# A nanobody against a Flavobacteriales carboxypeptidase regulatory-like domain

The starting design is a nanobody that rests its CDR2 against strands and loops of the target, with support from CDR3 and the framework. The target is a carboxypeptidase regulatory-like domain-containing protein from Flavobacteriales, possibly just one domain of it. All structures and binding effects here are computed predictions, not measurements.

Target sequence: MSQNSCEPQYISNSRVYAEGNISSVERADIAVKLFADDILISETVTNRDGNFALGGPGTSGEKTLYFNRKIISFNTSNKDCSLSYDSLSIILPAKNTSYKFPQIVLEQ

Starting nanobody: EVQLVESGGGQVETGGSLRLSCQASGSISSFSSLAWFRQRPGKEREFVATINVFLDITTYGSSVKGRFTISRDNAKSTVYLQMNSLKPEDTAVYYCYARRRGITSWGQGTQVTVSS

Predicted starting complex, target first:
């Protein structure tokens, strides 16, 4: 018995939320992990259309959105998101609580 | 910020090998990223190799892939860079890098000189 469903409503009550689309040929079942202050707060896999959404309790610090493949490029209206040195993650600046990535291209 | 101290640099002939070590002042299992960068003469600092700690994935710069190996020993709080088949182009100051909670730390660097 969960106290009030642990599904989408719990995720929608978080202080940080990220969503996006992987537009690559291989786009389904890609693992996506969200960290806040080096703590895993949410994880999911992309659906067959490459869409993902995840979120959890935020912190005042940076968040990091991890993929298990190199990111070639991404677009977003969220200012100051940047690519990690190993290209496996997007660094999400602390000033936002919602991040949207309409297009993410991963290395095949 | 954690203290990082590199060692193991020196002079070696083309085709030789060196192993660099980077001792951290605290546990390295809590970091999100551990890496080596280098600065070649007249060039900007460049990425060499990294361990993505959360995914446990290593990544290499194209010029060193297949010749260099990054590794770590959590019990000794040490990061290594094994450099094989060294070329004169690998001559550089090598820097240890770590990231934790959005804060980056750099070592002082260790010189590697590869003679022809």
């Amino acid at each position: 018995m969960s106290q009030n469903s642990c599904e989408p409503q719990y995720i929608s009550n978080s202080r940080v939320y990220a969503e996006g689309n992987i537009s690559s040929v291989e786009r389904a079942d890609i693992a996506v992990k969200l960290f806040a202050d080096d703590i895993l707060i949410s994880e999911t896999v992309t659906n067959r259309d490459g869409n993902f959404a995840l979120g959890g309790p935020g912190t005042s610090g940076e968040k990091t959105l991890y993929f298990n493949r190199k990111i070639i490029s991404f677009n977003t209206s969220n200012k100051d998101c940047s690519l990690s040195y190993d290209s496996l993650s997007i660094i999400l600046p602390a000033k936002n609580t919602s991040y949207k990535f309409p297009q993410i291209v991963l290395e095949q | 910020e954690v203290q990082l101290v590199e060692s193991g640099g020196g002079q070696v002939e083309t085709g030789g090998s060196l192993r660099l070590s980077c001792q951290a002042s605290g546990s390295i299992s809590s970091f999100s990223s551990l890496a080596w960068f280098r600065q070649r003469p007249g060039k900007e600092r460049e990425f060499v190799a990294t361990i993505n700690v959360f995914l446990d994935i290593t990544t290499y710069g194209s010029s060193v892939k297949g010749r260099f190996t990054i590794s770590r020993d959590n019990a000794k709080s040490t990061v290594y860079l094994q450099m094989n088949s060294l070329k004169p182009e690998d001559t550089a100051v090598y820097y240890c890098y770590a990231r934790r909670r959005g804060i980056t730390s750099w070592g002082q660097g260790t010189q590697v000189t590869v003679s022809s």

Numbering is sequential along each chain and follows no antibody scheme. The binder's CDR2 residues T50, N52, F54, L55 and I57 cover the target's F35, D38, Y66, D86 and L88. Binder F37 and Y97 lie against target Y85, while CDR3 reaches target E62 and D38.

Each round mutates the template, meaning the best design so far. Mutations always refer to the binder.

## Round 1: R101N

In CDR3, R101 makes a backbone hydrogen bond to target D38. The prediction places R101N below the template. The variant has no reliable pose, so its contacts are unknown. Losing a positive charge near an acidic loop may contribute.

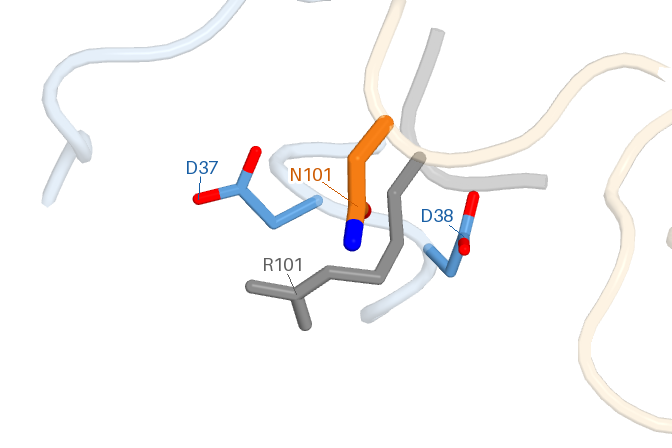
R101N near target D37 and D38, with the old side chain gray, the new one orange and target residues blue. Throughout, dashed lines are the polar contacts of just the one model drawn; the text goes by what most predictions agree on, which may be fewer bonds.

## Round 2: S32N, N52F, R101N

S32 in CDR1 grazes target D38 and Y66. N52 packs against target Y66 and L88 and hydrogen-bonds to D86, while R101 bonds to target D38. Predicted recognition is poorer than the template's. The model cannot place this variant confidently, and no mutation can be singled out.

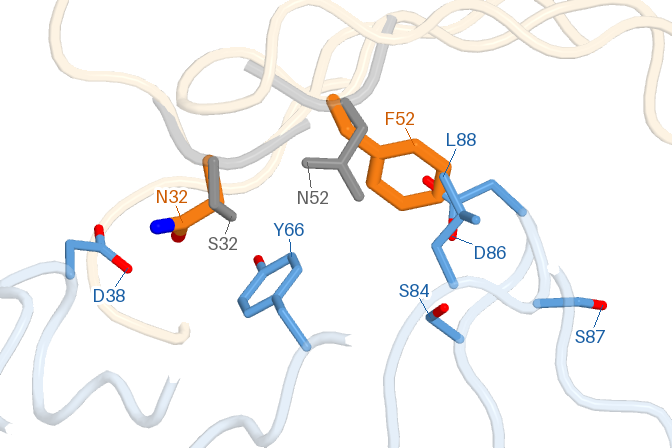
N52F and S32N, overlaid on the template's pose, near target D38, Y66, D86 and L88.

## Round 3: S32D

S32 lies at the edge of target D38 and Y66. The S32D complex is predicted to hold less tightly than the template's. Its pose is uncertain, but an added carboxylate plausibly repels target D38.

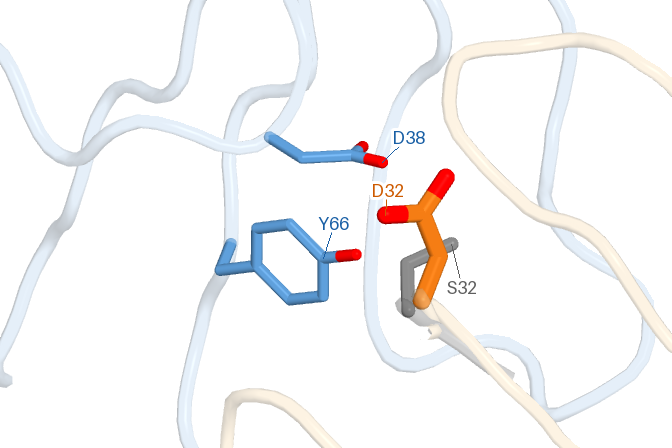
S32D, overlaid on the template's pose, with target D38 and Y66.

## Round 4: T50K

T50 in CDR2 rests against target D86. The computed verdict on T50K is detrimental, and no dependable pose emerges. Lysine complements aspartate in charge, but may be too long for this spot.

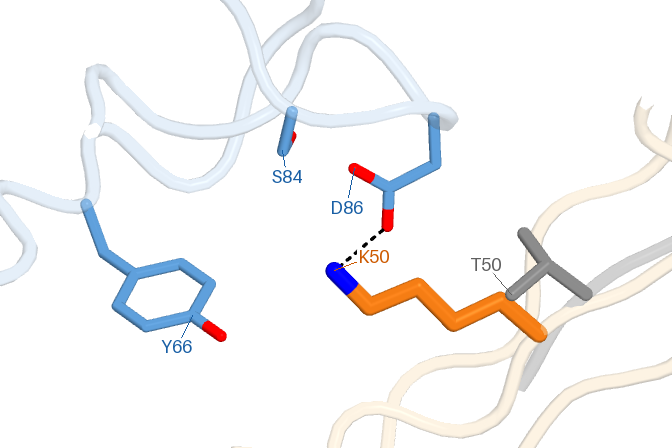
T50K with target Y66, S84 and D86.

## Round 5: S32R, F54D, R99E

S32 brushes target D38 and Y66, F54 packs on target F35, D38 and Y66, and R99 forms a salt bridge with target E62. After these mutations, the binder is expected to bind more loosely. Its placement is unresolved, though both new carboxylates could face acidic target residues.

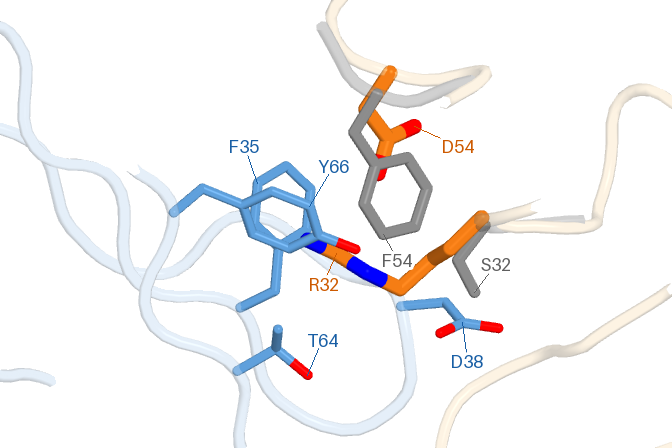
F54D and S32R, overlaid on the template's pose, near target F35, D38, T64 and Y66.

## Round 6: N52K, F54Y, R99Y

N52 contacts target Y66, D86 and L88, F54 covers target F35, D38 and Y66, and R99 pairs with target E62. The model ranks this variant below the template and finds no convincing pose. Losing the salt bridge is one possible cause among several.

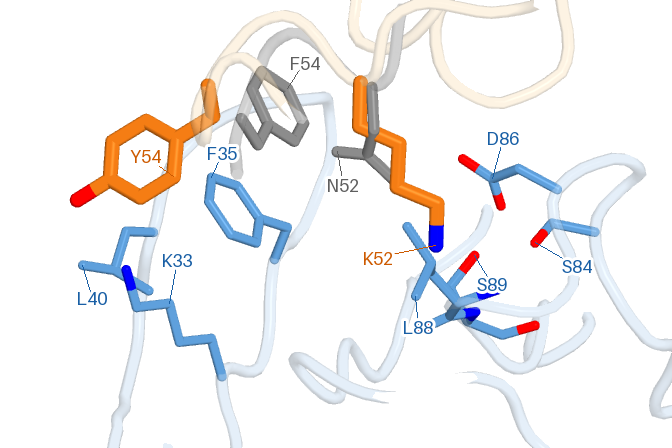
N52K and F54Y, overlaid on the template's pose, near target K33, F35, D86 and L88.

## Round 7: N52I

N52 sits against target Y66 and L88 and hydrogen-bonds to D86. With N52I, modelled recognition is poorer than the template's, and the pose is unreliable. Isoleucine cannot keep the side-chain hydrogen bond and perhaps offers too little packing in return.

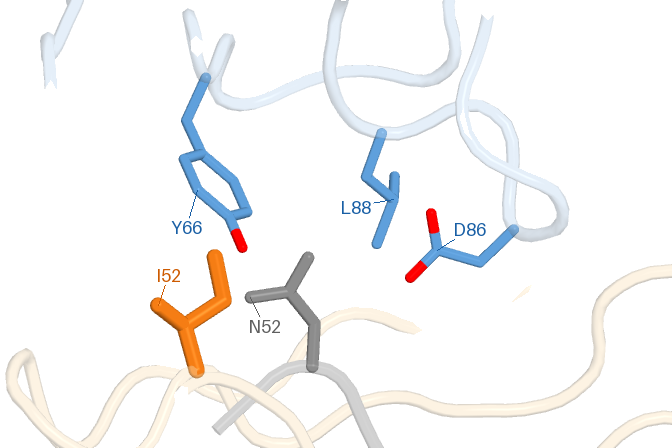
N52I with target Y66, D86 and L88.

## Round 8: N52F, F54P, R101N

N52 touches target Y66, D86 and L88, F54 lies on target F35, D38 and Y66, and R101 bonds to target D38. This complex is predicted to hold far more tightly than the template's, and the variant becomes the new template.

The binder shifts. F52 now packs on target F35, T64 and Y66, P54 meets target F35 and D38, and N101 makes a backbone hydrogen bond to target D37. Binder S32 gains target D37 and binder L55 gains target F35, while L55 and I57 both leave target L88.

Compact, rigid proline may shape CDR2 so that F52 can take over the aromatic patch. Round 2 also contains N52F and R101N, but has S32N and retains F54, so context evidently matters. Since F54P is never tried alone, the credit belongs to the combination.

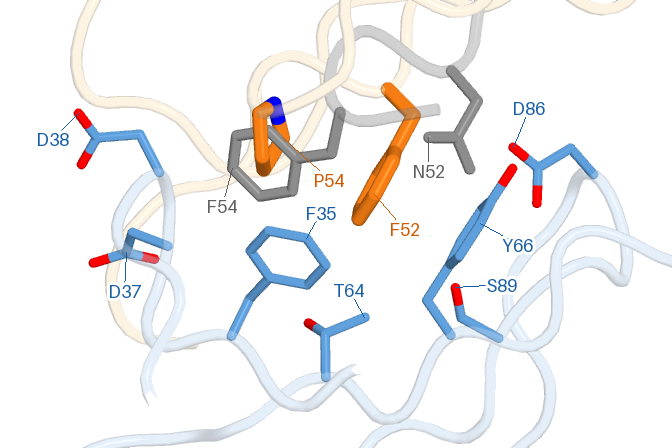
N52F and F54P near target F35, D37, D38, T64 and Y66.

## Round 9: S29G, F31L, R99P

In CDR1, S29 skims target D38, and F31 skims D37 and D38. R99 holds the salt bridge to target E62. The predicted effect is strongly detrimental, with no trustworthy pose. Proline removes the charge and could distort CDR3, although the CDR1 mutations may also contribute.

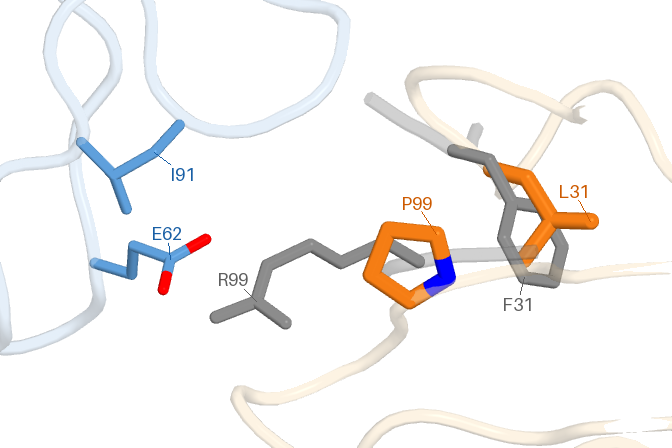
R99P and F31L, overlaid on the template's pose, with target E62 and I91.

## Round 10: G102H

G102 in CDR3 only just reaches target E62. After G102H, the binder is expected to bind about as before, so the template keeps glycine.

H102 hydrogen-bonds to target E62 through both backbone and side chain, and packs on E62, P93 and A94. Binder R99 adds packing on target E62, but binder F52 loses target T64. The gains and that loss may offset each other: extra contacts need not raise predicted affinity.

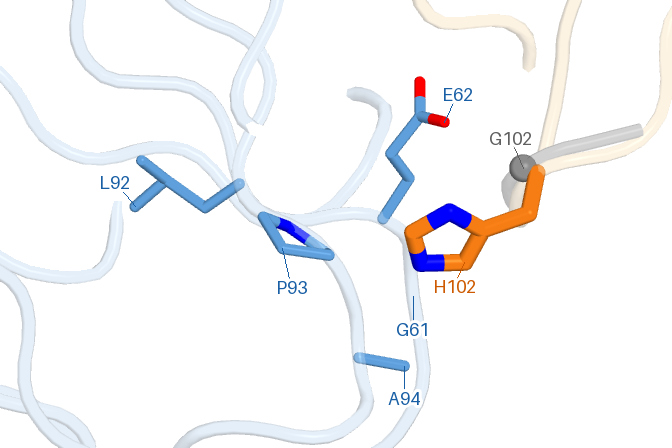
G102H with target G61, E62, L92, P93 and A94.

## Round 11: S30R, F31I, T50I

S30 and F31 lightly touch target D37 and D38, and T50 packs on target D86. The prediction puts this variant far below the template, without a settled pose. Isoleucine offers no polar partner for target D86, but its effect cannot be separated from the CDR1 mutations.

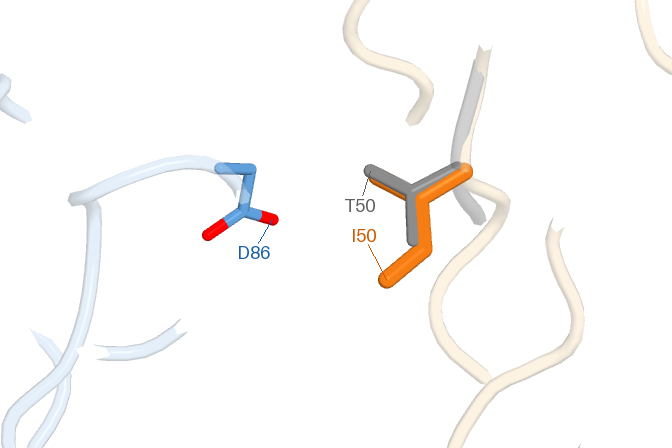
T50I, overlaid on the template's pose, with target D86.

## Round 12: S29N, P54N, R100K

S29 grazes target D38, P54 packs on target F35 and D38, and R100 grazes target D37. Predicted recognition is much poorer than the template's, and the binder's position is uncertain. Replacing proline may loosen CDR2, though this round does not isolate that effect.

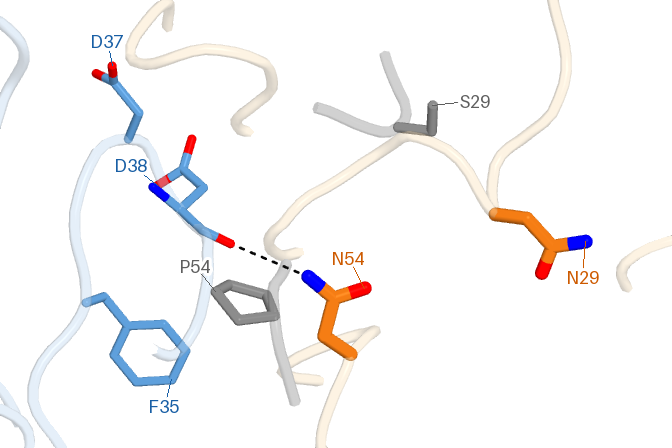
P54N and S29N with target F35, D37 and D38.

## Round 13: S29H, S32H, L55E

S29 brushes target D38, S32 rests on target D37, and L55 packs on target F35 and Y66. The modelled complex holds far less tightly than the template's and has no reliable pose. Glutamate probably suits the aromatic patch poorly, and the histidines may crowd the acidic loop.

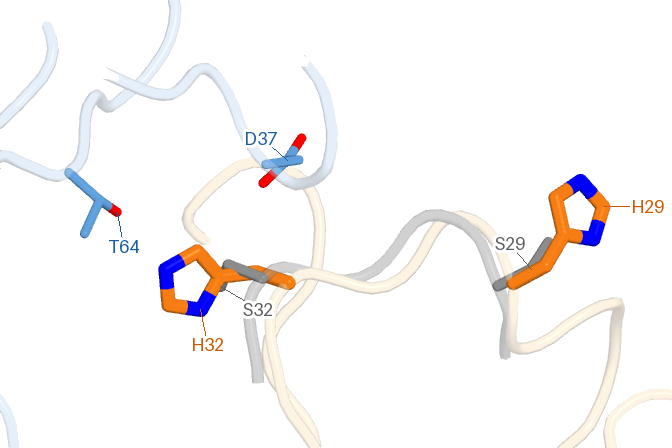
S32H and S29H, overlaid on the template's pose, with target D37 and T64.

## Round 14: T50N

T50 packs against target D86 without a hydrogen bond. The computed verdict on T50N is beneficial, and it joins the template.

N50 now hydrogen-bonds to target D86, as does binder T59. A short amide seems to have the right reach and polarity for this carboxylate, which would fit the poorer predictions for variants with long lysine or nonpolar isoleucine here.

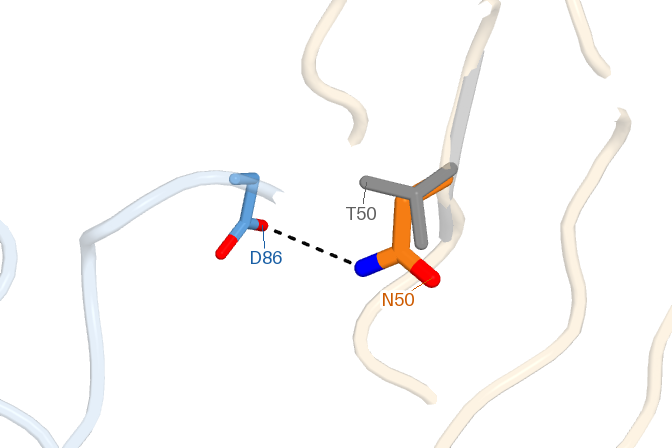
T50N with target D86.

## Round 15: S30G, F52S, R100K

S30 skims target D37 and D38, F52 packs on target F35, T64 and Y66, and R100 skims target D37. After these mutations, predicted binding is much looser, and no pose is convincing. Losing the aromatic ring is a plausible cause, though F52S is not tested alone.

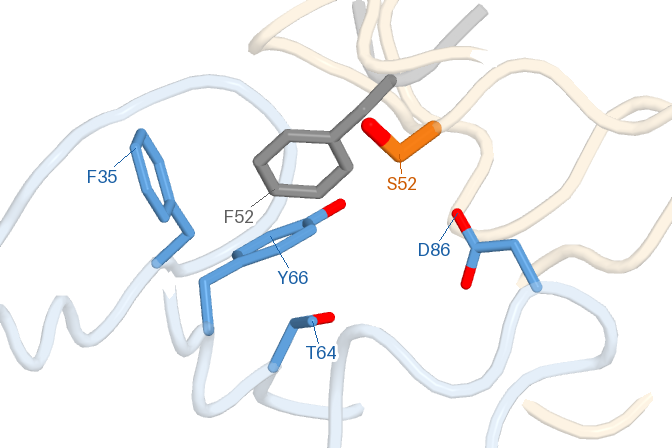
F52S with target F35, T64, Y66 and D86.

## Round 16: R99N

R99 forms the salt bridge with target E62. The model ranks R99N far below the template and cannot place it reliably. Asparagine is shorter and neutral, so it presumably cannot replace that ion pair. This single mutation agrees with the losses in every other variant that replaces R99.

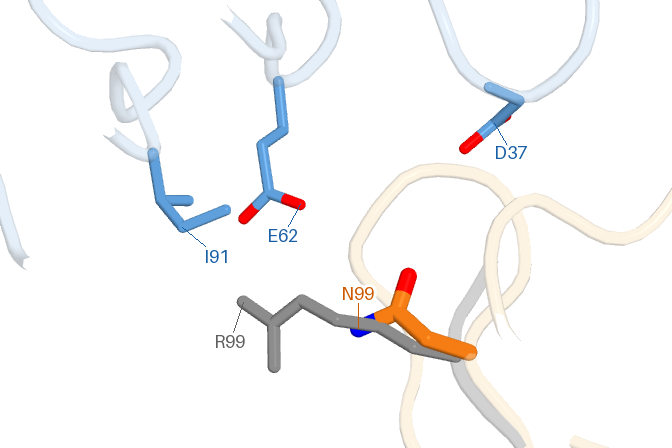
R99N, overlaid on the template's pose, with target D37, E62 and I91.

## Round 17: F31N, R100Y, N101S

F31 lightly touches target D37 and D38, R100 grazes target D37, and N101 bonds to that same aspartate through the backbone. Predicted recognition is far poorer than the template's, with no dependable pose. These modest contacts do not explain so large a loss.

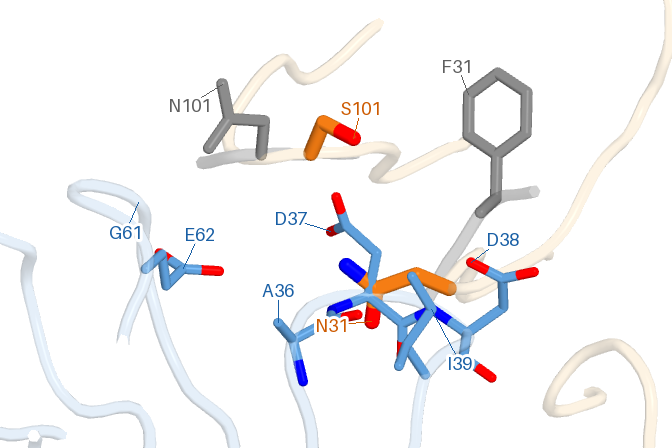
N101S and F31N, overlaid on the template's pose, near target D37, D38, G61 and E62.

## The resulting design

The best design is the round 14 variant, carrying T50N, N52F, F54P and R101N. It is predicted to bind far better than the start, and its interface is modelled with confidence.

Final nanobody: EVQLVESGGGQVETGGSLRLSCQASGSISSFSSLAWFRQRPGKEREFVANIFVPLDITTYGSSVKGRFTISRDNAKSTVYLQMNSLKPEDTAVYYCYARRNGITSWGQGTQVTVSS

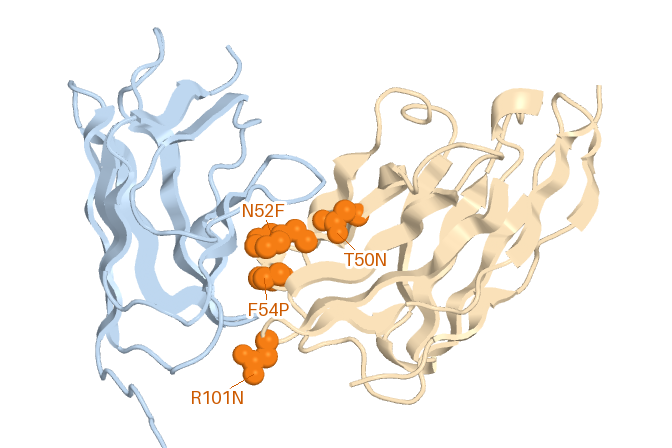
The whole final complex, with the target pale blue, the binder pale orange and side chains that differ from the start as orange spheres.

## What this target wants from a binder

The predictions favor nonpolar cover for the target's F35, T64 and Y66, supplied by binder F52, P54 and L55. The aromatic ring at 52 is favored only in the company of P54 and N101. Binder framework residues F37 and F47, together with Y97, add aromatic packing on target Y85.

Around this patch, the target's acidic loops favor well-placed polar partners: arginine at binder 99 for E62, and short hydrogen-bonding side chains, N50 and T59, for D86. Target D37 meets the small binder S32 and a backbone hydrogen bond from binder N101.

The predictions argue against replacing R99, lengthening position 50 to lysine, or putting an acid at 32. With less certainty, because these mutations come in groups, they also discourage polar replacements for F52, P54 or L55 and remodelling CDR1, even where it hardly meets the target.